Student: The target is a glutaredoxin family protein from Bacillaceae.

Target sequence: MTKITIFTQTGCYPCIVLKHWLQQEKIDFVEKNITEDEQALEEFKELNLEFTPVSYIEHKGVKHQVLGISQKKFSNILSS

Starting minibinder: GKPIIYLRNLTLRREGGSYTLIITIDSSDGLEIIVRVRKKTKKDLKRKAKRKIRKVMRKLGREKLAEAIVETIDYKVNNQ

The two are predicted to dock like this:
């Protein structure tokens, strides 16, 4: 079982790149846009995050965090 | 806490036999950081831009974020 959540901001170029790549690869994800969703912003601050995009990947019961657009890190995690 | 930042834009243009890369970083406190690099080759452009970004992020106390931005620079320059 795989769950992917990404934190984004409106106008964030690498957020757009990451979302587009995930969509092209048919990888399902939940987007939490901190510009447009106050609950997402509150959660983002609670996690002490300071930059977007940040992804949380739960795969086979293991939780991972990926900063930025690292497609290689995504692929490595999902292949494990 | 610290202002939340994101990479708004990377613009790559070819002008007069050289490449110009403009990197714009927005901050939640309204600060805008602009890094501009002009070089004759994409290799030198990437090298200089990464050095400048690492220096800026270090000065802001955000060294761990520099590599995510560096990765996006590689993506932008390699795909145009």
């Amino acid at each position: 079982m795989t769950k992917i959540t990404i934190f984004t901001q409106t106008g964030c170029y690498p957020c757009i790149v990451l979302k587009h790549w995930l969509q092209q690869e048919k990888i399902d994800f939940v987007e939490k846009n901190i510009t447009e969703d106050e609950q997402a912003l509150e959660e983002f601050k609670e996690l002490n995050l300071e930059f977007t995009p940040v992804s949380y990947i739960e795969h086979k019961g293991v939780k991972h965090q990926v900063l930025g657009i690292s497609q290689k890190k995504f692929s490595n995690i999902l292949s494990s | 806490g610290k202002p939340i930042i994101y990479l708004r834009n990377l613009t790559l243009r070819r002008e007069g036999g050289s490449y110009t890369l403009i990197i714009t970083i927005d901050s939640s406190d309204g600060l805008e950081i602009i890094v501009r690099v002009r070089k004759k080759t994409k290799k030198d452009l990437k090298r200089k831009a990464k050095r400048k970004i690492r220096k800026v992020m270090r000065k802001l106390g955000r060294e761990k974020l520099a590599e995510a931005i560096v990765e996006t620079i590689d993506y932008k320059v390699n795909n145009q």

All structures and outcomes here are computed predictions, untested by experiment.

The first trial swaps the binder's Tyr75, which rests against target Val17 and Ile69 from the second helix. What does Tyr75Gly do?

Tutor: It is predicted to impair binding severely, and the binder can no longer be placed reliably. Glycine probably uncovers that hydrophobic patch and may also loosen the helix.

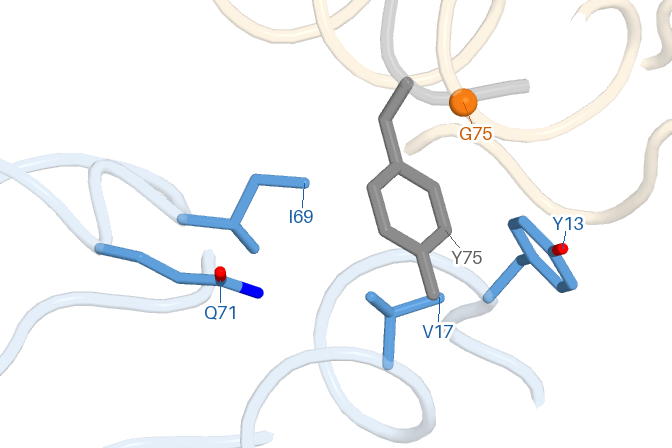
Tyr75Gly near target Val17 and Ile69, with the old side chain gray, the new orange and target residues blue. Dashes in these pictures mark polar contacts in a single prediction; the text counts only contacts that most of the models share.

Student: On the same helix, Glu71 touches target Ile69 and hydrogen-bonds to Ser70. How does Glu71Gln fare?

Tutor: It is inferior by the score. Glutamine bonds to the backbone of both target residues but loses the Ser70 side-chain bond, which a charged acceptor may make better.

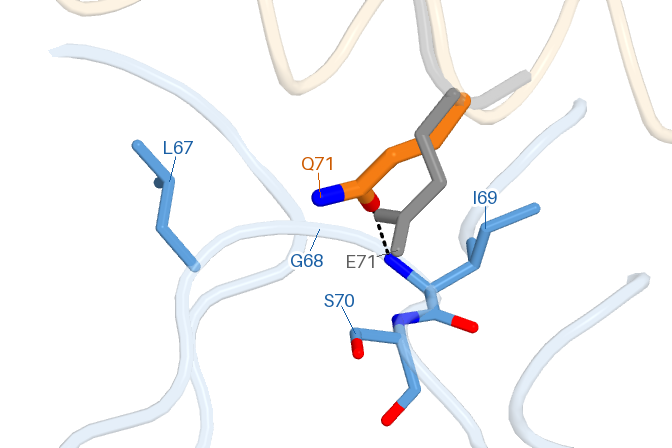
Glu71Gln beside target Ile69 and Ser70.

Student: Arg8, on the binder's first strand, only grazes target Gly11 and Tyr13. What about Arg8Glu?

Tutor: The modelled interface deteriorates. Glutamate makes just as little contact, so the contacts don't explain the cost of reversing the charge.

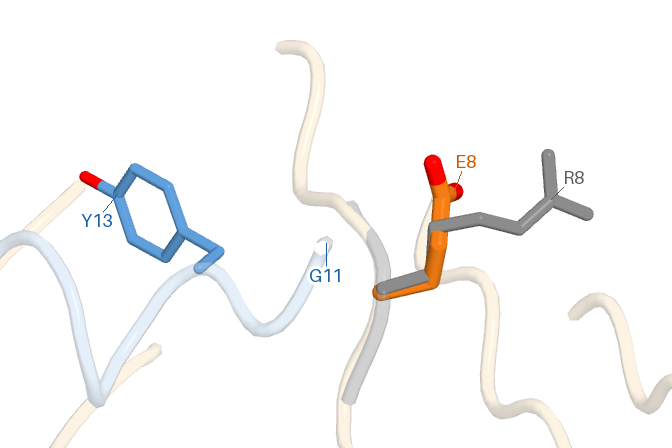
Arg8Glu near target Gly11 and Tyr13.

Student: Along that strand, Tyr6 lies against target Gln9, Gly11 and Cys12, and Leu10 against target Tyr13. What follows from Tyr6Phe with Leu10Lys?

Tutor: The pair is far inferior by the score, although both positions keep their partners. Losing a hydroxyl beside a polar loop or placing a charge against Tyr13 could be responsible.

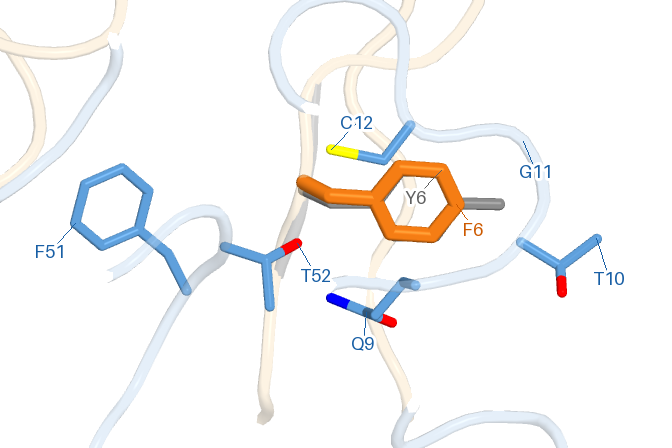
Tyr6Phe beside target Gln9, Gly11 and Cys12.

Student: In the second helix, Arg62 forms a salt bridge with target Glu50, and Thr72 touches target Tyr13. How do Arg62His and Thr72Phe do together?

Tutor: The modelled interface deteriorates sharply. Histidine trades the salt bridge for a hydrogen bond and packing. Phenylalanine adds target Pro14, Val17 and Ile69, but binder Ile5, Leu10 and Leu65 lose contacts. Crowding or the missing charge may be the cause.

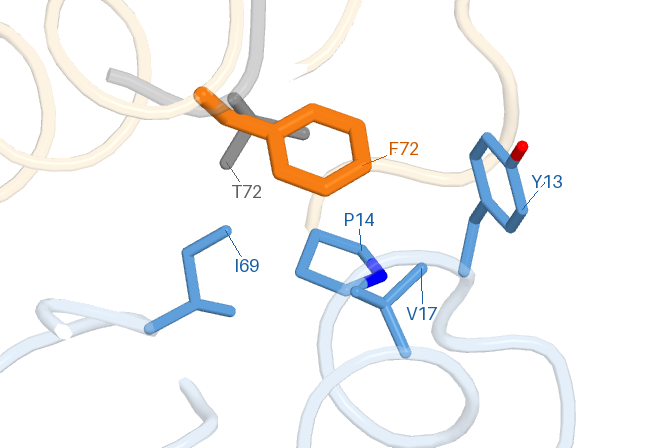
Thr72Phe among target Tyr13, Pro14, Val17 and Ile69.

Student: Back at Tyr6, against the target's loop from Gln9 to Cys12, what does Tyr6His do?

Tutor: It is predicted to improve binding and replaces the starting design as the best so far. Histidine keeps the packing and adds hydrogen bonds to the backbone of target Thr10, Gly11 and Cys12. A compact polar ring seems to suit this loop.

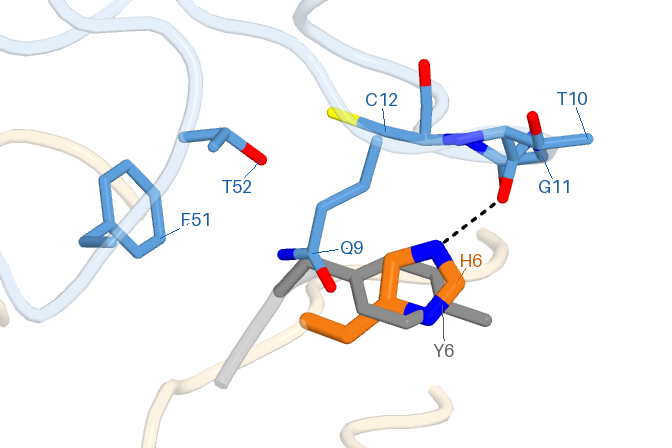
Tyr6His beside target Gln9, Thr10, Gly11 and Cys12.

Student: The binder's helical Ile69 touches target Phe51, while Thr72 now meets target Tyr13 and Pro14. What about Ile69Trp with Thr72Val?

Tutor: By the score, that is far inferior. Tryptophan still meets only Phe51, valine adds target Ile69, and binder His6 loses some backbone bonds. The bulky indole may disturb the fit, though neither swap is isolated.

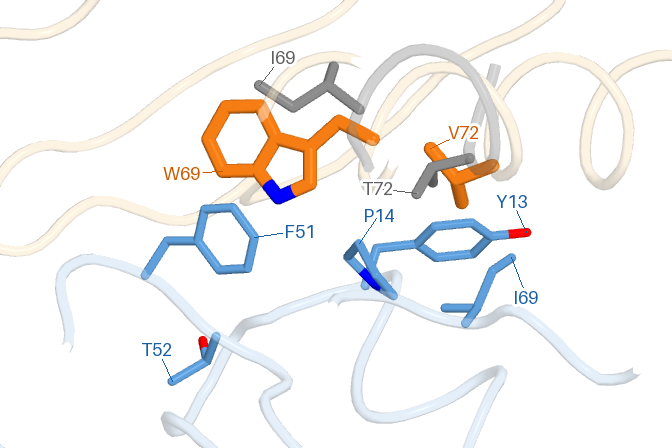
Ile69Trp and Thr72Val near target Tyr13, Pro14, Phe51 and Ile69.

Student: Ile4, in a binder loop, nestles against target Ile34 and Phe44. And Ile4Pro?

Tutor: The swap is predicted to impair binding. Proline keeps Phe44 but loses Ile34, and binder Ile5 loses its backbone bond to target Gln9. Proline's short reach and constrained backbone probably both matter.

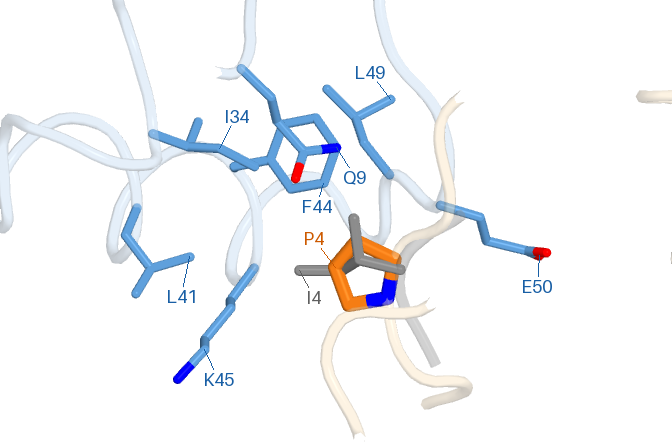
Ile4Pro near target Gln9, Ile34 and Phe44.

Student: Lys2 in that loop hardly reaches target Glu50, while helical Leu65 contacts target Glu50 and Phe51. What happens with Lys2Ser and Leu65Tyr?

Tutor: The modelled interface improves, and both swaps are kept. Serine stays peripheral, whereas tyrosine retains the packing, hydrogen-bonds to Glu50 and reaches target Leu67. Binder Ile5 also gains backbone pairing with target Thr52. The contacts suggest a role for tyrosine, but the gain belongs to the pair.

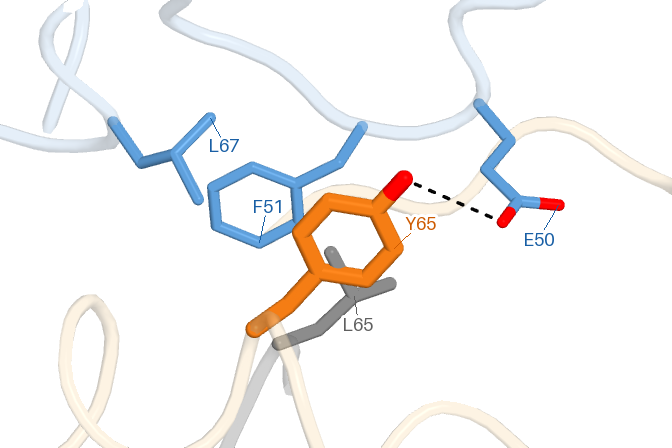
Leu65Tyr against target Glu50, Phe51 and Leu67.

Student: Binder Arg8 now pairs backbone to backbone with target Tyr13. What does Arg8Trp give?

Tutor: A large deterioration of the modelled interface. The binder shifts, with tryptophan against target Pro14 and Phe51 and bonded to the Thr52 backbone, while binder Ile4 loses its packing. Accommodating the ring apparently costs established contacts.

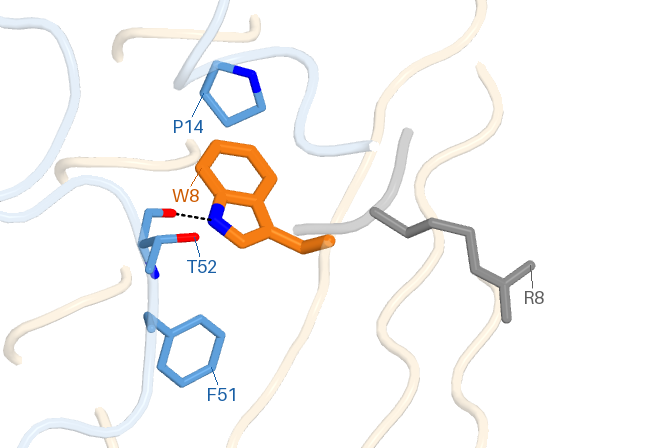
Arg8Trp near target Pro14, Phe51 and Thr52, with the old binder laid onto the new pose.

Student: His6 touches target Gln9 and Cys12 and hydrogen-bonds to Gln9 and Gly11; Thr72 touches target Tyr13. How does His6Leu with Thr72Val compare?

Tutor: It is about level by the score and isn't kept. Leucine packs without those hydrogen bonds, and valine adds target Pro14 and Ile69, perhaps compensating. That casts more suspicion on Ile69Trp in the earlier pair.

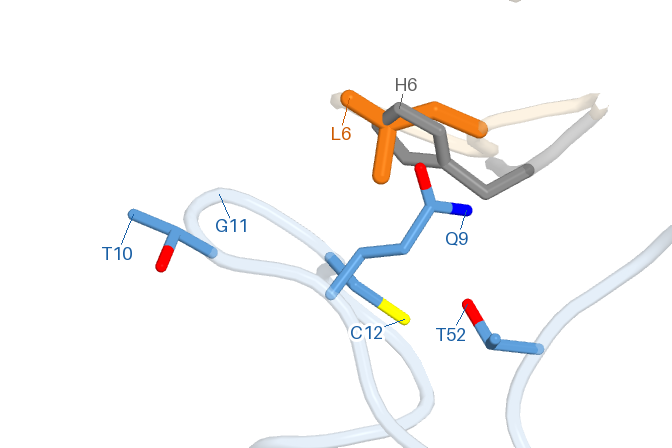
His6Leu beside target Gln9, Gly11 and Cys12.

Student: What about Ile4Trp with His6Val? Ile4 currently touches target Ile34, Phe44 and Glu50, and His6 has those same loop contacts.

Tutor: Predicted binding is essentially unchanged, so the best design so far stands. Tryptophan adds target Leu41 and Lys45, while valine packs without histidine's hydrogen bonds. Gains and losses may cancel.

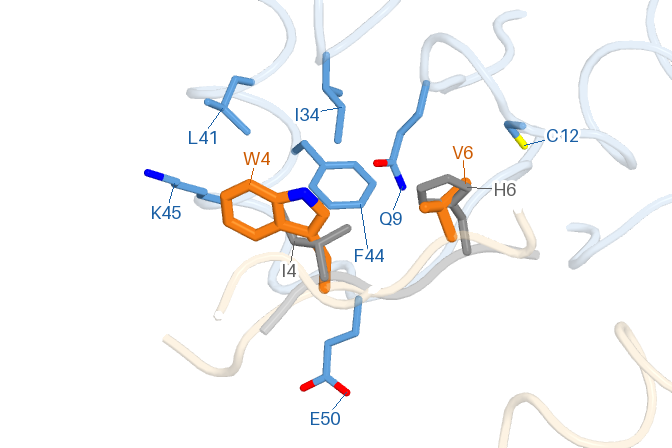
Ile4Trp and His6Val near target Gln9, Cys12, Ile34, Leu41, Phe44 and Lys45.

Student: Tyr65 covers target Glu50, Phe51 and Leu67, and Glu71 touches target Ser70. What do Tyr65Leu and Glu71Asp do?

Tutor: Together they are predicted to impair binding greatly. Leucine retains only Phe51, and aspartate scarcely reaches the target. Shortening both side chains probably weakens the helix's hold.

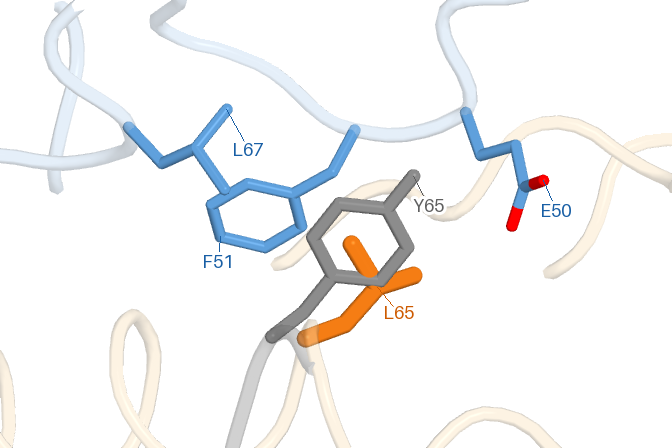
Tyr65Leu near target Glu50, Phe51 and Leu67.

Student: Strand residue Leu7 pairs with the backbone of target Tyr13 and touches Pro14, while Arg62 lies against target Glu50 in a salt bridge. And Leu7Val with Arg62Lys?

Tutor: That design is superior by the score, and both swaps carry forward. Valine preserves leucine's contacts and lysine the salt bridge, while binder Tyr65 moves its hydrogen bond to the Glu50 backbone. Valine's preference for strands might help, but the contacts offer no clear explanation.

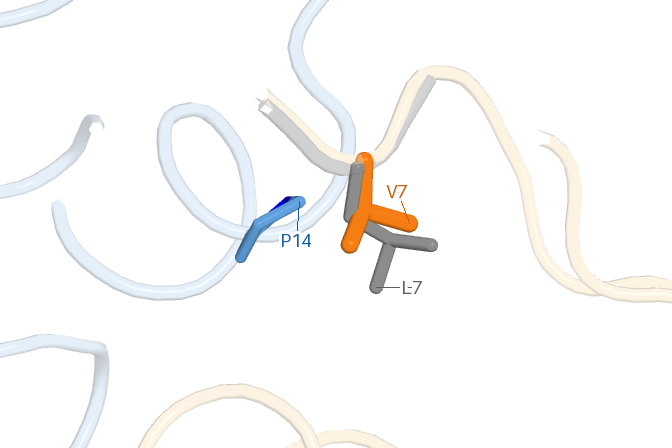
Leu7Val beside target Pro14.

Student: Binder Tyr65 and Ala68 both contact target Phe51 and Leu67, with Tyr65 also holding Glu50. What comes of Tyr65Ile with Ala68Gly?

Tutor: The modelled interface deteriorates badly. Isoleucine meets only Phe51, which glycine merely brushes. Lost packing and a more flexible helix are plausible causes.

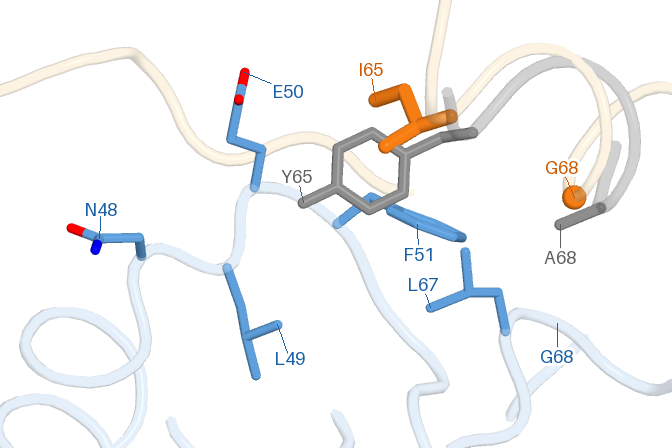
Tyr65Ile and Ala68Gly near target Glu50, Phe51 and Leu67.

Student: Ser2 now touches and hydrogen-bonds to target Glu50, and helical Lys76 skims target Tyr13. How do Ser2Gln and Lys76Phe fare?

Tutor: They leave predicted binding about the same, and neither is kept. Glutamine touches Glu50 without the hydrogen bond, and phenylalanine settles against Tyr13, possibly an even trade.

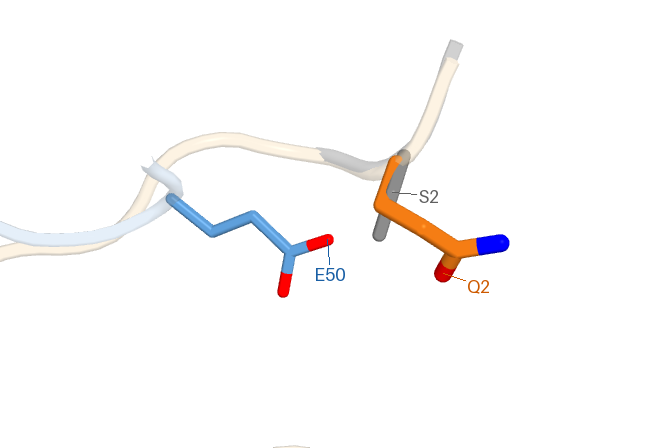
Ser2Gln beside target Glu50.

Student: Which design is best overall?

Tutor: The one carrying Lys2Ser, Tyr6His, Leu7Val, Arg62Lys and Leu65Tyr. It is far superior to the start by the score, and its interface is confidently predicted.

Final sequence: GSPIIHVRNLTLRREGGSYTLIITIDSSDGLEIIVRVRKKTKKDLKRKAKRKIRKVMRKLGKEKYAEAIVETIDYKVNNQ

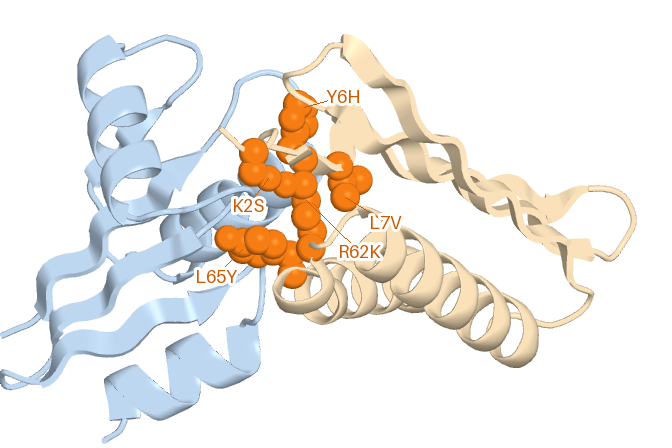
The final complex, with the target pale blue, the binder pale orange and side chains that differ from the start as orange spheres.

Student: What does this target want from a binder?

Tutor: The predictions favor a strand and a helix working together. Binder positions 5, 7 and 8 offer backbone hydrogen bonds to target Glu50, Thr52 and Tyr13. Position 4 suits a hydrophobic side chain spanning target Ile34 and Phe44. At position 6, histidine outperforms tyrosine, though leucine and valine are tolerated in paired swaps.

On the helix, the favored design has lysine at 62 facing target Glu50, with Tyr65, Ala68 and Ile69 around target Phe51. Binder Leu10 and Thr72 meet target Tyr13, and Tyr75 covers target Val17 and Ile69.

The predictions argue against glycine at 75, proline at 4, glutamine at 71, and glutamate or tryptophan at 8. Large rings at 69 or 72 and smaller side chains at 65, 68 or 71 also look unfavorable, as does Phe6 with Lys10, though that evidence comes only from pairs. Extra contacts seem most useful when they leave the existing fit intact.